# Interface substitutions in a minibinder against a VRR-NUC domain-containing protein

The target is a VRR-NUC domain-containing protein from the Parcubacteria group.

Target sequence: MPIPRIKTTKAIVPSEDNECMALANYLRLKGLRFSHIAQETPAGSYQFGVWKPAYKTLKRNKEMGVNQGVPDYIVMIERKGTEKAGPRNNILLFIEMKRELGGKVSTEQSEWINALNKVFGVVAVVCCGFEEAKNFIDAYVK

Starting binder sequence: SRERLRRFGLDRADDEGIDAHARRIFEAQAADLGLSPDDEERVIEALARTYRRIFPDEVEEERRR

Backbone model:
Amino acid sequence: MPIPRIKTTKAIVPSEDNECMALANYLRLKGLRFSHIAQETPAGSYQFGVWKPAYKTLKRNKEMGVNQGVPDYIVMIERKGTEKAGPRNNILLFIEMKRELGGKVSTEQSEWINALNKVFGVVAVVCCGFEEAKNFIDAYVK
Amino acid sequence: SRERLRRFGLDRADDEGIDAHARRIFEAQAADLGLSPDDEERVIEALARTYRRIFPDEVEEERRR
């Protein structure tokens, strides 16, 4: 019996990390000021396939105010002033990245996105896959 | 539930529908943007998809009615 092709086809769906890396490459290509908003210090490590928490790091993160739900990316759309309009405000975009299929938005993420969309000059969105994020960015930079 | 929606300030999306809410958010932000109409609709669509994804079970059931 041949090996089912379904497993190979399903393995083509990119991970969230791969979608984020594609977005970052695109943002660099466009020369935009941006950052991933992520914890840079791991809160643990794998040993023999088992996650081992770094309890001191976890405690420090909590004391430093690391909270859940902040969107993955912050992107600055920088605007030049014009003689007609004068100086123009920048636009601040927030993007929560998800896989193309099956990504869920947590309660904390929903609270952050809704609050951000109430700030003048801010647009916060969820993008499922790099192509959605690219299409959204292109509205501002093409 | 409506209590959760009210707590997060999403009760207006429930009252007016997701697409109208997304457009209102964009229009509140849109002064001096200089976007083409097609580009404005891209942003509005991204916002609409976002709100459908934030509370999909509650919003999807409301939209189906």
């Amino acid at each position: 019996m041949p090996i089912p092709r379904i497993k190979t086809t399903k393995a083509i769906v990119p991970s969230e990390d791969n979608e984020c890396m594609a977005l970052a490459n695109y943002l660099r290509l466009k020369g935009l000021r941006f950052s991933h908003i992520a914890q840079e210090t791991p809160a643990g490590s794998y040993q023999f396939g088992v996650w081992k928490p770094a309890y001191k790091t976890l405690k420090r993160n909590k004391e430093m105010g690391v909270n859940q739900g902040v969107p993955d990316y912050i992107v600055m759309i920088e605007r030049k002033g014009t003689e007609k309009a004068g100086p123009r405000n920048n636009i601040l975009l927030f993007i929560e990245m998800k896989r193309e299929l099956g990504g869920k938005v947590s309660t904390e993420q929903s609270e952050w996105i809704n609050a951000l969309n109430k700030v003048f000059g801010v647009v916060a969105v969820v993008c499922c896959g790099f192509e959605e994020a690219k299409n959204f960015i292109d509205a501002y930079v093409k | 539930s409506r209590e959760r929606l009210r707590r997060f300030g999403l009760d207006r999306a429930d009252d007016e529908g997701i697409d109208a809410h997304a457009r209102r958010i964009f229009e509140a932000q849109a002064a001096d943007l200089g976007l083409s109409p097609d580009d404005e609709e891209r942003v509005i669509e991204a916002l609409a998809r976002t709100y459908r994804r934030i509370f999909p079970d509650e919003v999807e059931e409301e939209r189906r009615r």

All structures and binding effects described here are computed predictions, not experimental measurements.

## Helix 3 and the target's helix and strand

Round 1 makes the substitution Y51L in binder helix 3, and predicted affinity is essentially unchanged. Tyrosine hydrogen-bonds to target Asn114 and Asn117, whereas leucine finds no lasting partner. These bonds may add little over bonds to water. The starting design remains the reference, the best design so far, on which each round builds.

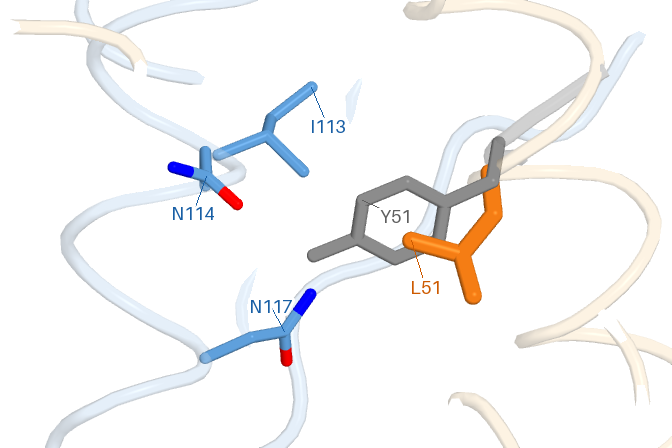
Y51L near target Ile113, Asn114 and Asn117, with the old side chain gray, the new one orange and target residues blue. Here and below, any dashes link polar atoms that lie close in one sampled model; only those that persist from model to model count as bonds in the text.

In round 2, L47M in the same helix also leaves predicted affinity level. Leucine rests against target Val123 and Val125, while methionine reaches only Val123. Either hydrophobic side chain appears adequate beside this strand, and leucine stays.

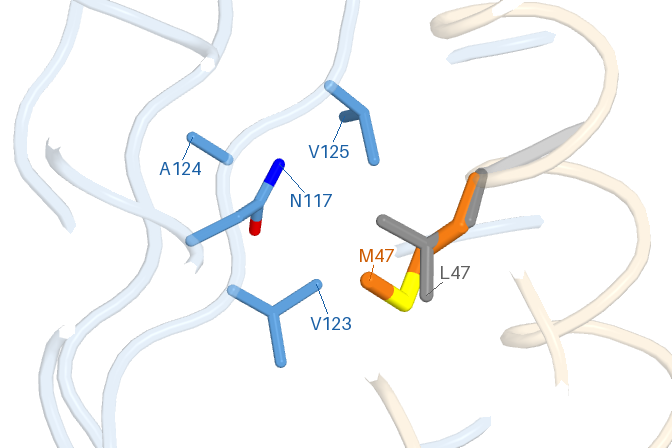
L47M beside target Asn117, Val123, Ala124 and Val125.

## The surface around target Tyr140

Round 3 introduces A30H in the loop after binder helix 2, and predicted affinity rises. Alanine has no persistent contact, but histidine lies against target Val123 and Tyr140 and hydrogen-bonds to the latter. A ring offering both bulk and polar nitrogens plausibly suits this partly polar patch. Elsewhere, binder Asp11 gains a salt bridge to target Lys118 while binder Phe8 loses its contacts, so the benefit may not be wholly local. This design becomes the reference.

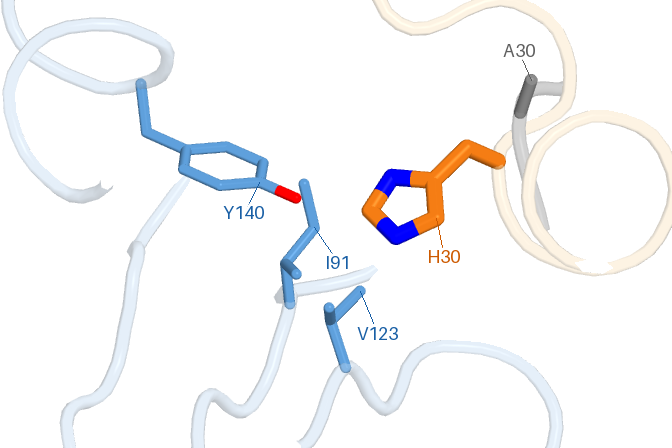
A30H with target Ile91, Val123 and Tyr140.

With H30V in round 4, predicted affinity falls. Valine touches target Ile91 and Gly121 instead of Val123 and Tyr140, and the salt bridge from binder Asp11 disappears. Like alanine, valine lacks histidine's reach and polar groups, which may explain why both fare worse. His30 is retained.

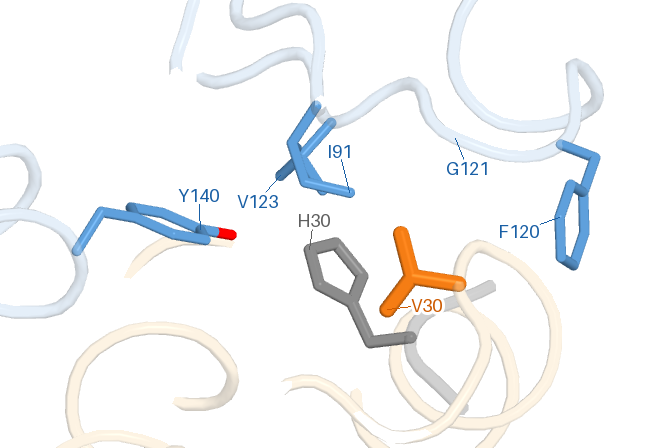
H30V among target Ile91, Phe120, Gly121, Val123 and Tyr140.

Round 5, V43Q in helix 3, yields a poorer predicted binder. Valine sits against target Tyr140. Glutamine keeps that contact, adds target Phe136 and Ala139, and hydrogen-bonds to the Phe136 backbone, but neighbouring binder Arg42 loses its bond to target Asn135 and its packing against Ala139. The cost of burying an amide on a hydrophobic surface may outweigh the added contacts, and valine stays.

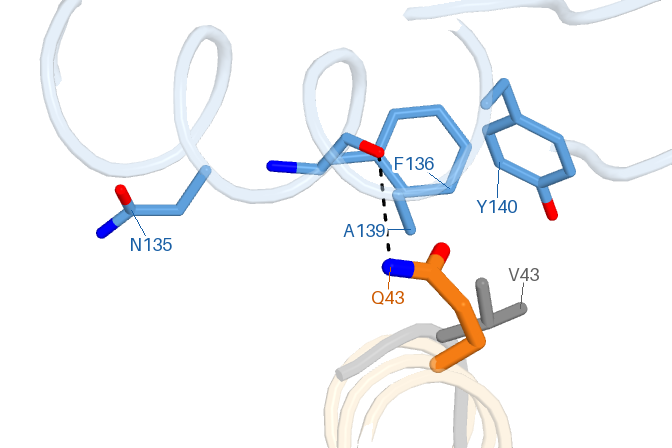
V43Q with target Asn135, Phe136, Ala139 and Tyr140.

Round 6 places L33F in the binder loop without appreciably changing predicted affinity. Both residues lean on target Ile91, and the variant adds a backbone hydrogen bond to target Arg79. The larger ring seems to offer no advantage and is not kept.

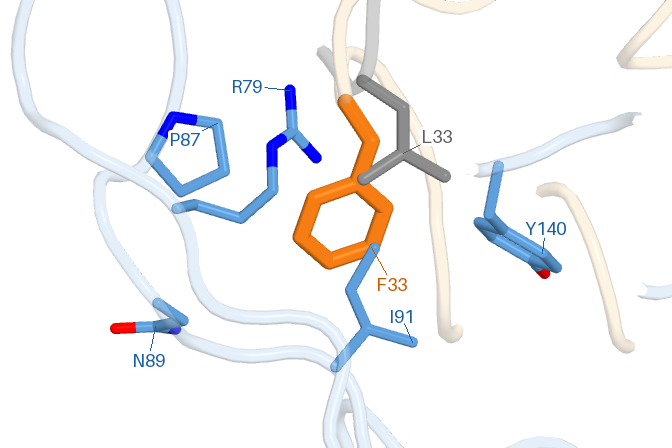
L33F near target Arg79, Pro87, Asn89, Ile91 and Tyr140.

## Helix 3 around target Val126

In round 7, Y51T leaves predicted affinity about the same. In the current reference, binder Tyr51 only grazes target Asn114 and Asn117, so little seems to be lost when threonine makes no stable contact. The reference stands.

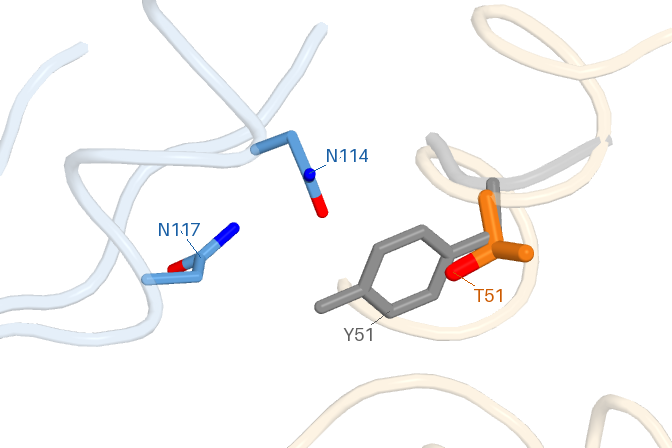
Y51T beside target Asn114 and Asn117.

Round 8 tests R53K in helix 3, and predicted affinity again holds steady. Arginine hydrogen-bonds to the backbone of target Val126, lies against Val126 and Cys128, and forms a salt bridge with Glu132. Lysine simply rests on target Val105 and Val126. The contacts do not explain why losing the polar interactions is tolerated. Arginine stays.

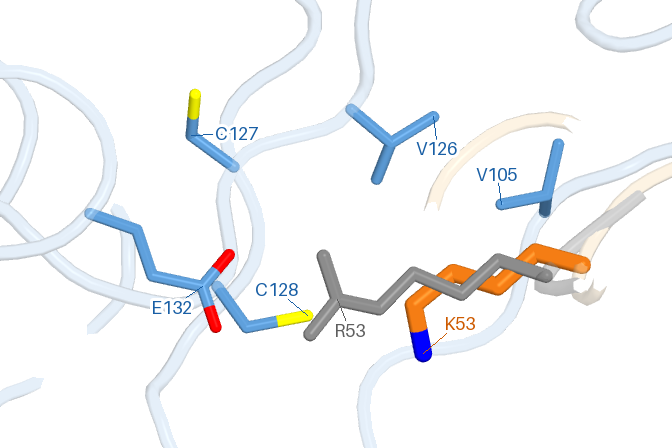
R53K with target Val105, Val126, Cys127, Cys128 and Glu132.

With T50L in round 9, predicted affinity decreases sharply. Binder Thr50, in helix 3, fits against target Val125 and Val126 and hydrogen-bonds to the Val126 backbone. The leucine variant cannot be placed reliably on the target, so its contacts are unknown. Leucine is larger and has no hydroxyl, which suggests that the strand favors a small hydrogen-bonding partner. Threonine is retained.

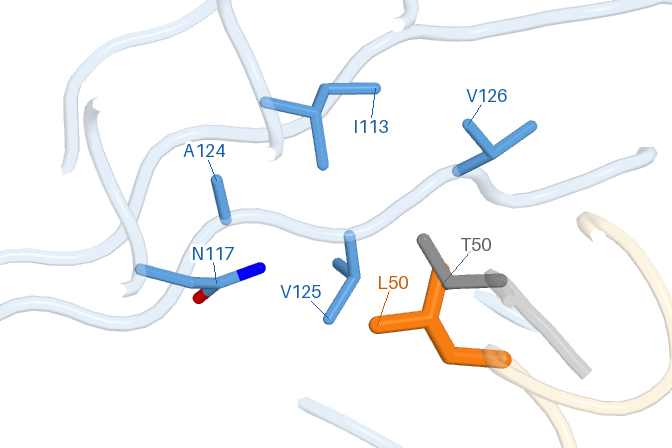
T50L near target Ile113, Asn117, Ala124, Val125 and Val126.

## The polar margins

Round 10 makes D39N in helix 3, with no real shift in predicted affinity. Asparagine preserves the contact with target Ala139 but gives up the salt bridge to Lys142. Binder Arg42 also ceases to sit near that like-charged lysine, which may offset the loss. The substitution is not carried forward.

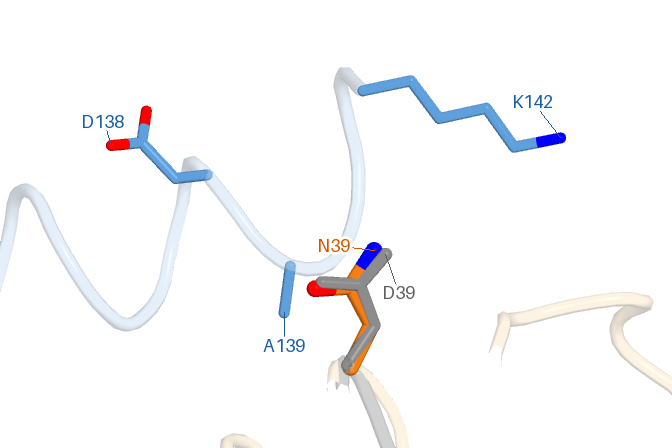
D39N with target Asp138, Ala139 and Lys142.

The loop substitution D32E, in round 11, gives a comparable predicted binder. Aspartate only brushes target Arg79, and glutamate is similarly tenuous against Arg79 and Arg88. The longer acid establishes no salt bridge, and the reference is unchanged.

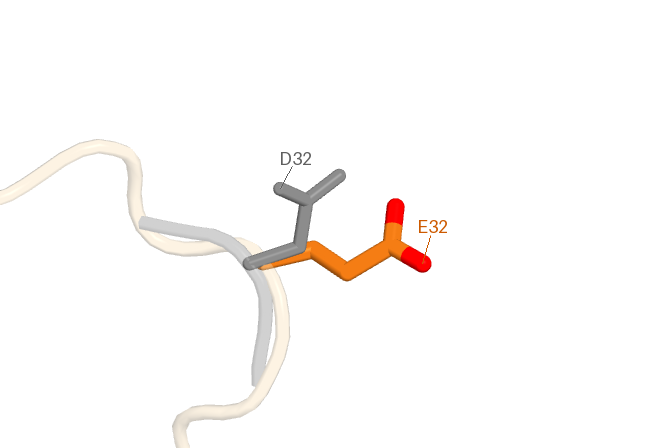
D32E, with no target residue close enough to be drawn.

In round 12, Y51F has no clear effect on predicted affinity and is not adopted. Phenylalanine skims target Asn114 and Asn117 just as tyrosine does. Taken with leucine and threonine, this implies that neither the hydroxyl nor the ring matters much here.

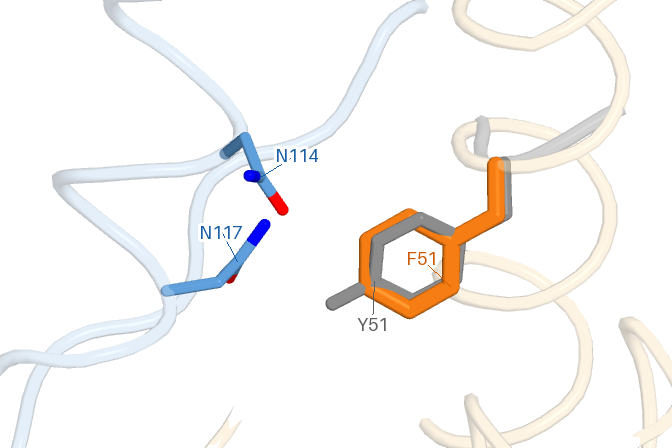
Y51F beside target Asn114 and Asn117.

## Helix 2 and the loop around target Gly121

Round 13 combines D11E in an early loop, Q29H in helix 2 and R53G in helix 3, and the result is expected to be a much weaker binder. Glu11 loses the salt bridge that aspartate makes to target Lys118. Binder Gln29 hydrogen-bonds to the backbone of target Asn117 and Val119, whereas histidine lies against Asn117 and Lys118 and bonds to the backbone at Lys118 and Gly121. Binder Gly53 gives up all of arginine's contacts and scarcely reaches target Val105. Unlike lysine, glycine offers almost no packing and may destabilize the helix, but no single substitution can be blamed. All three are discarded.

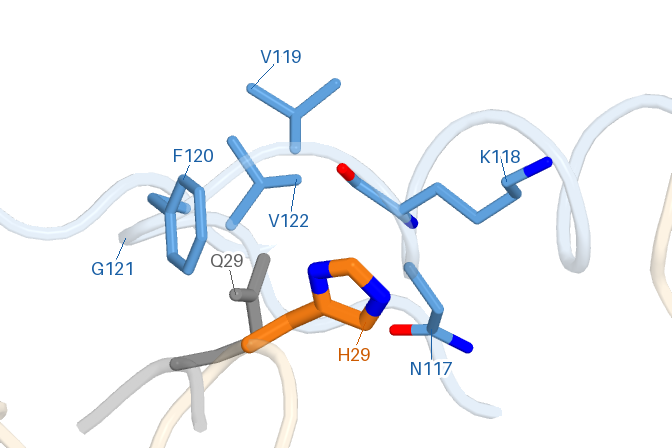
Q29H with target Asn117, Lys118, Val119, Phe120, Gly121 and Val122.

Round 14 combines F26L and Q29N in helix 2 with L33I in the loop, and predicted affinity increases. Binder position 26 has no sustained target contact before or after. Binder Asn29 keeps the bond to the backbone of target Asn117 and exchanges the one to Val119 for a main-chain bond with Gly121. Binder Ile33 leaves target Ile91 for Tyr140 and makes a backbone hydrogen bond to Arg88. The shorter amide and differently branched side chain may seat this segment better, although their effects cannot be separated from each other or from F26L. All three enter the reference.

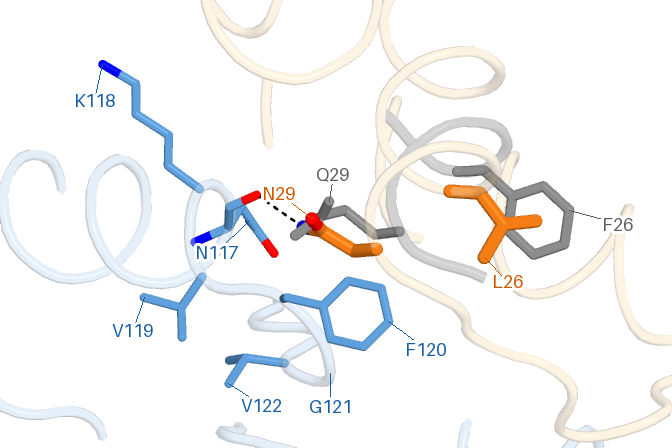
Q29N and F26L, shown with target residues Asn117 through Val122.

## Helix 3 and the loop before it

Round 15 reverses a charge in helix 3 with E45R, and predicted affinity stays level. Neither side chain engages the target consistently, which probably accounts for the indifference. Glutamate remains.

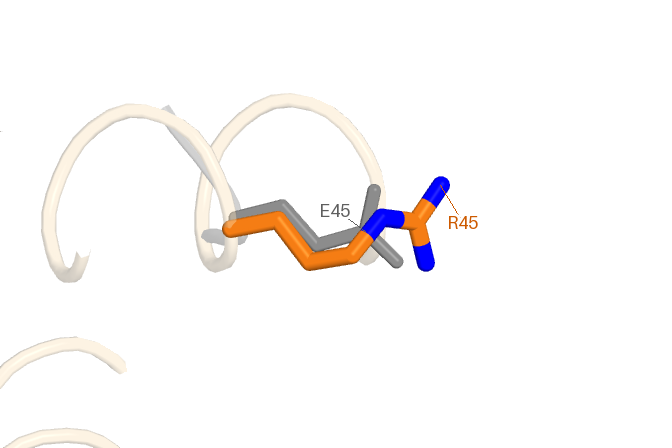
E45R, with no target residue near enough to be shown.

Round 16 introduces D32H in the loop and produces a better predicted binder. Aspartate only skirts target Pro87, Arg88 and Asn89, and histidine has no lasting partner, so direct contacts do not explain the gain. The effect may be indirect: binder Ile25 now meets target Asn117, binder His30 moves from target Ile91 and Val123 to Phe120, and binder Ala31 gains a backbone hydrogen bond to target Tyr140. This design becomes the reference.

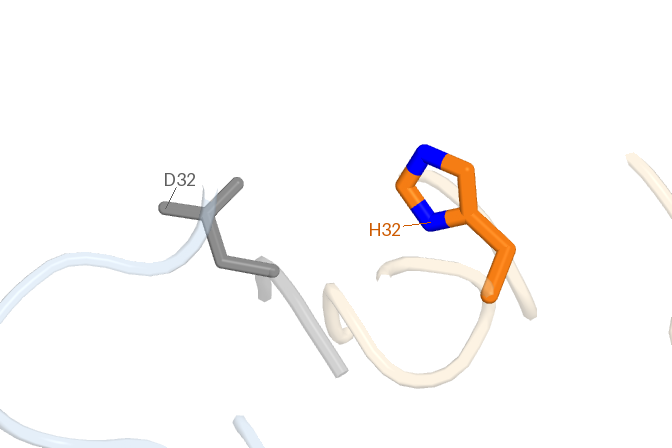
D32H, with the old binder laid onto the new pose and no target residue close enough to be drawn.

In round 17, T50F in helix 3 makes predicted affinity fall steeply. Phenylalanine contacts target Ser110, Ile113 and Val126 but cannot reproduce threonine's hydrogen bond to the strand. The binder shifts, losing contacts with target Lys118 and Phe120 while gaining others at Glu111. As with leucine, added bulk and a missing hydroxyl are the likely causes, and threonine stays.

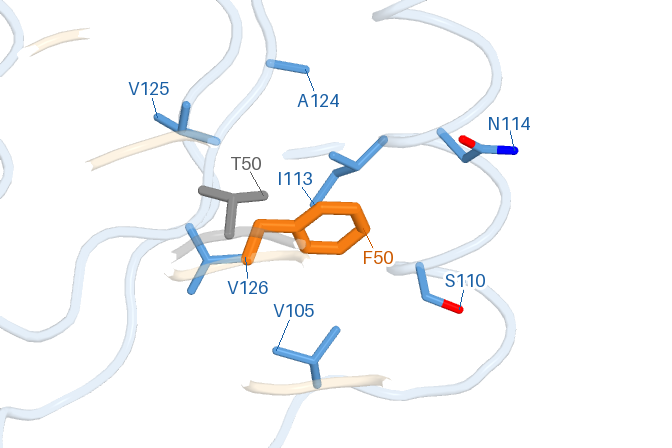
T50F among target Val105, Ser110, Ile113, Asn114, Ala124, Val125 and Val126.

## The interface as a whole

The best design is the reference from round 16, carrying F26L, Q29N, A30H, D32H and L33I. It has a confidently modelled interface and is expected to be a much stronger binder than the starting design.

Final binder sequence: SRERLRRFGLDRADDEGIDAHARRILEANHAHIGLSPDDEERVIEALARTYRRIFPDEVEEERRR

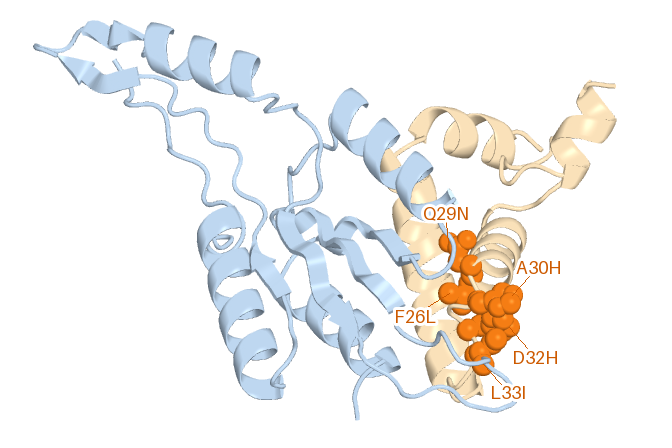
The final complex, with the target pale blue, the binder pale orange and side chains that differ from the start as orange spheres.

The predictions favor a binder that holds the target's Val123–Val126 strand with helix 3. Threonine at binder position 50, small and able to bond to the strand backbone, is the clearest preference. Around it, they favor hydrophobic valine at 43 against target Tyr140, leucine or methionine at 47, and a long side chain such as arginine or lysine at 53.

Near target Phe120 and Gly121, the predictions favor histidine at binder position 30, although its partners change as the loop is altered, and histidine at 32, apparently through an indirect effect. Binder Asn29, which bonds to the target backbone, is supported only together with Leu26 and Ile33. Binder positions 39, 45 and 51 tolerate the alternatives tried. The choices to avoid, by these predictions, are bulky hydrophobic residues at 50, glutamine at 43, small nonpolar residues at 30, and the combination of D11E, Q29H and R53G.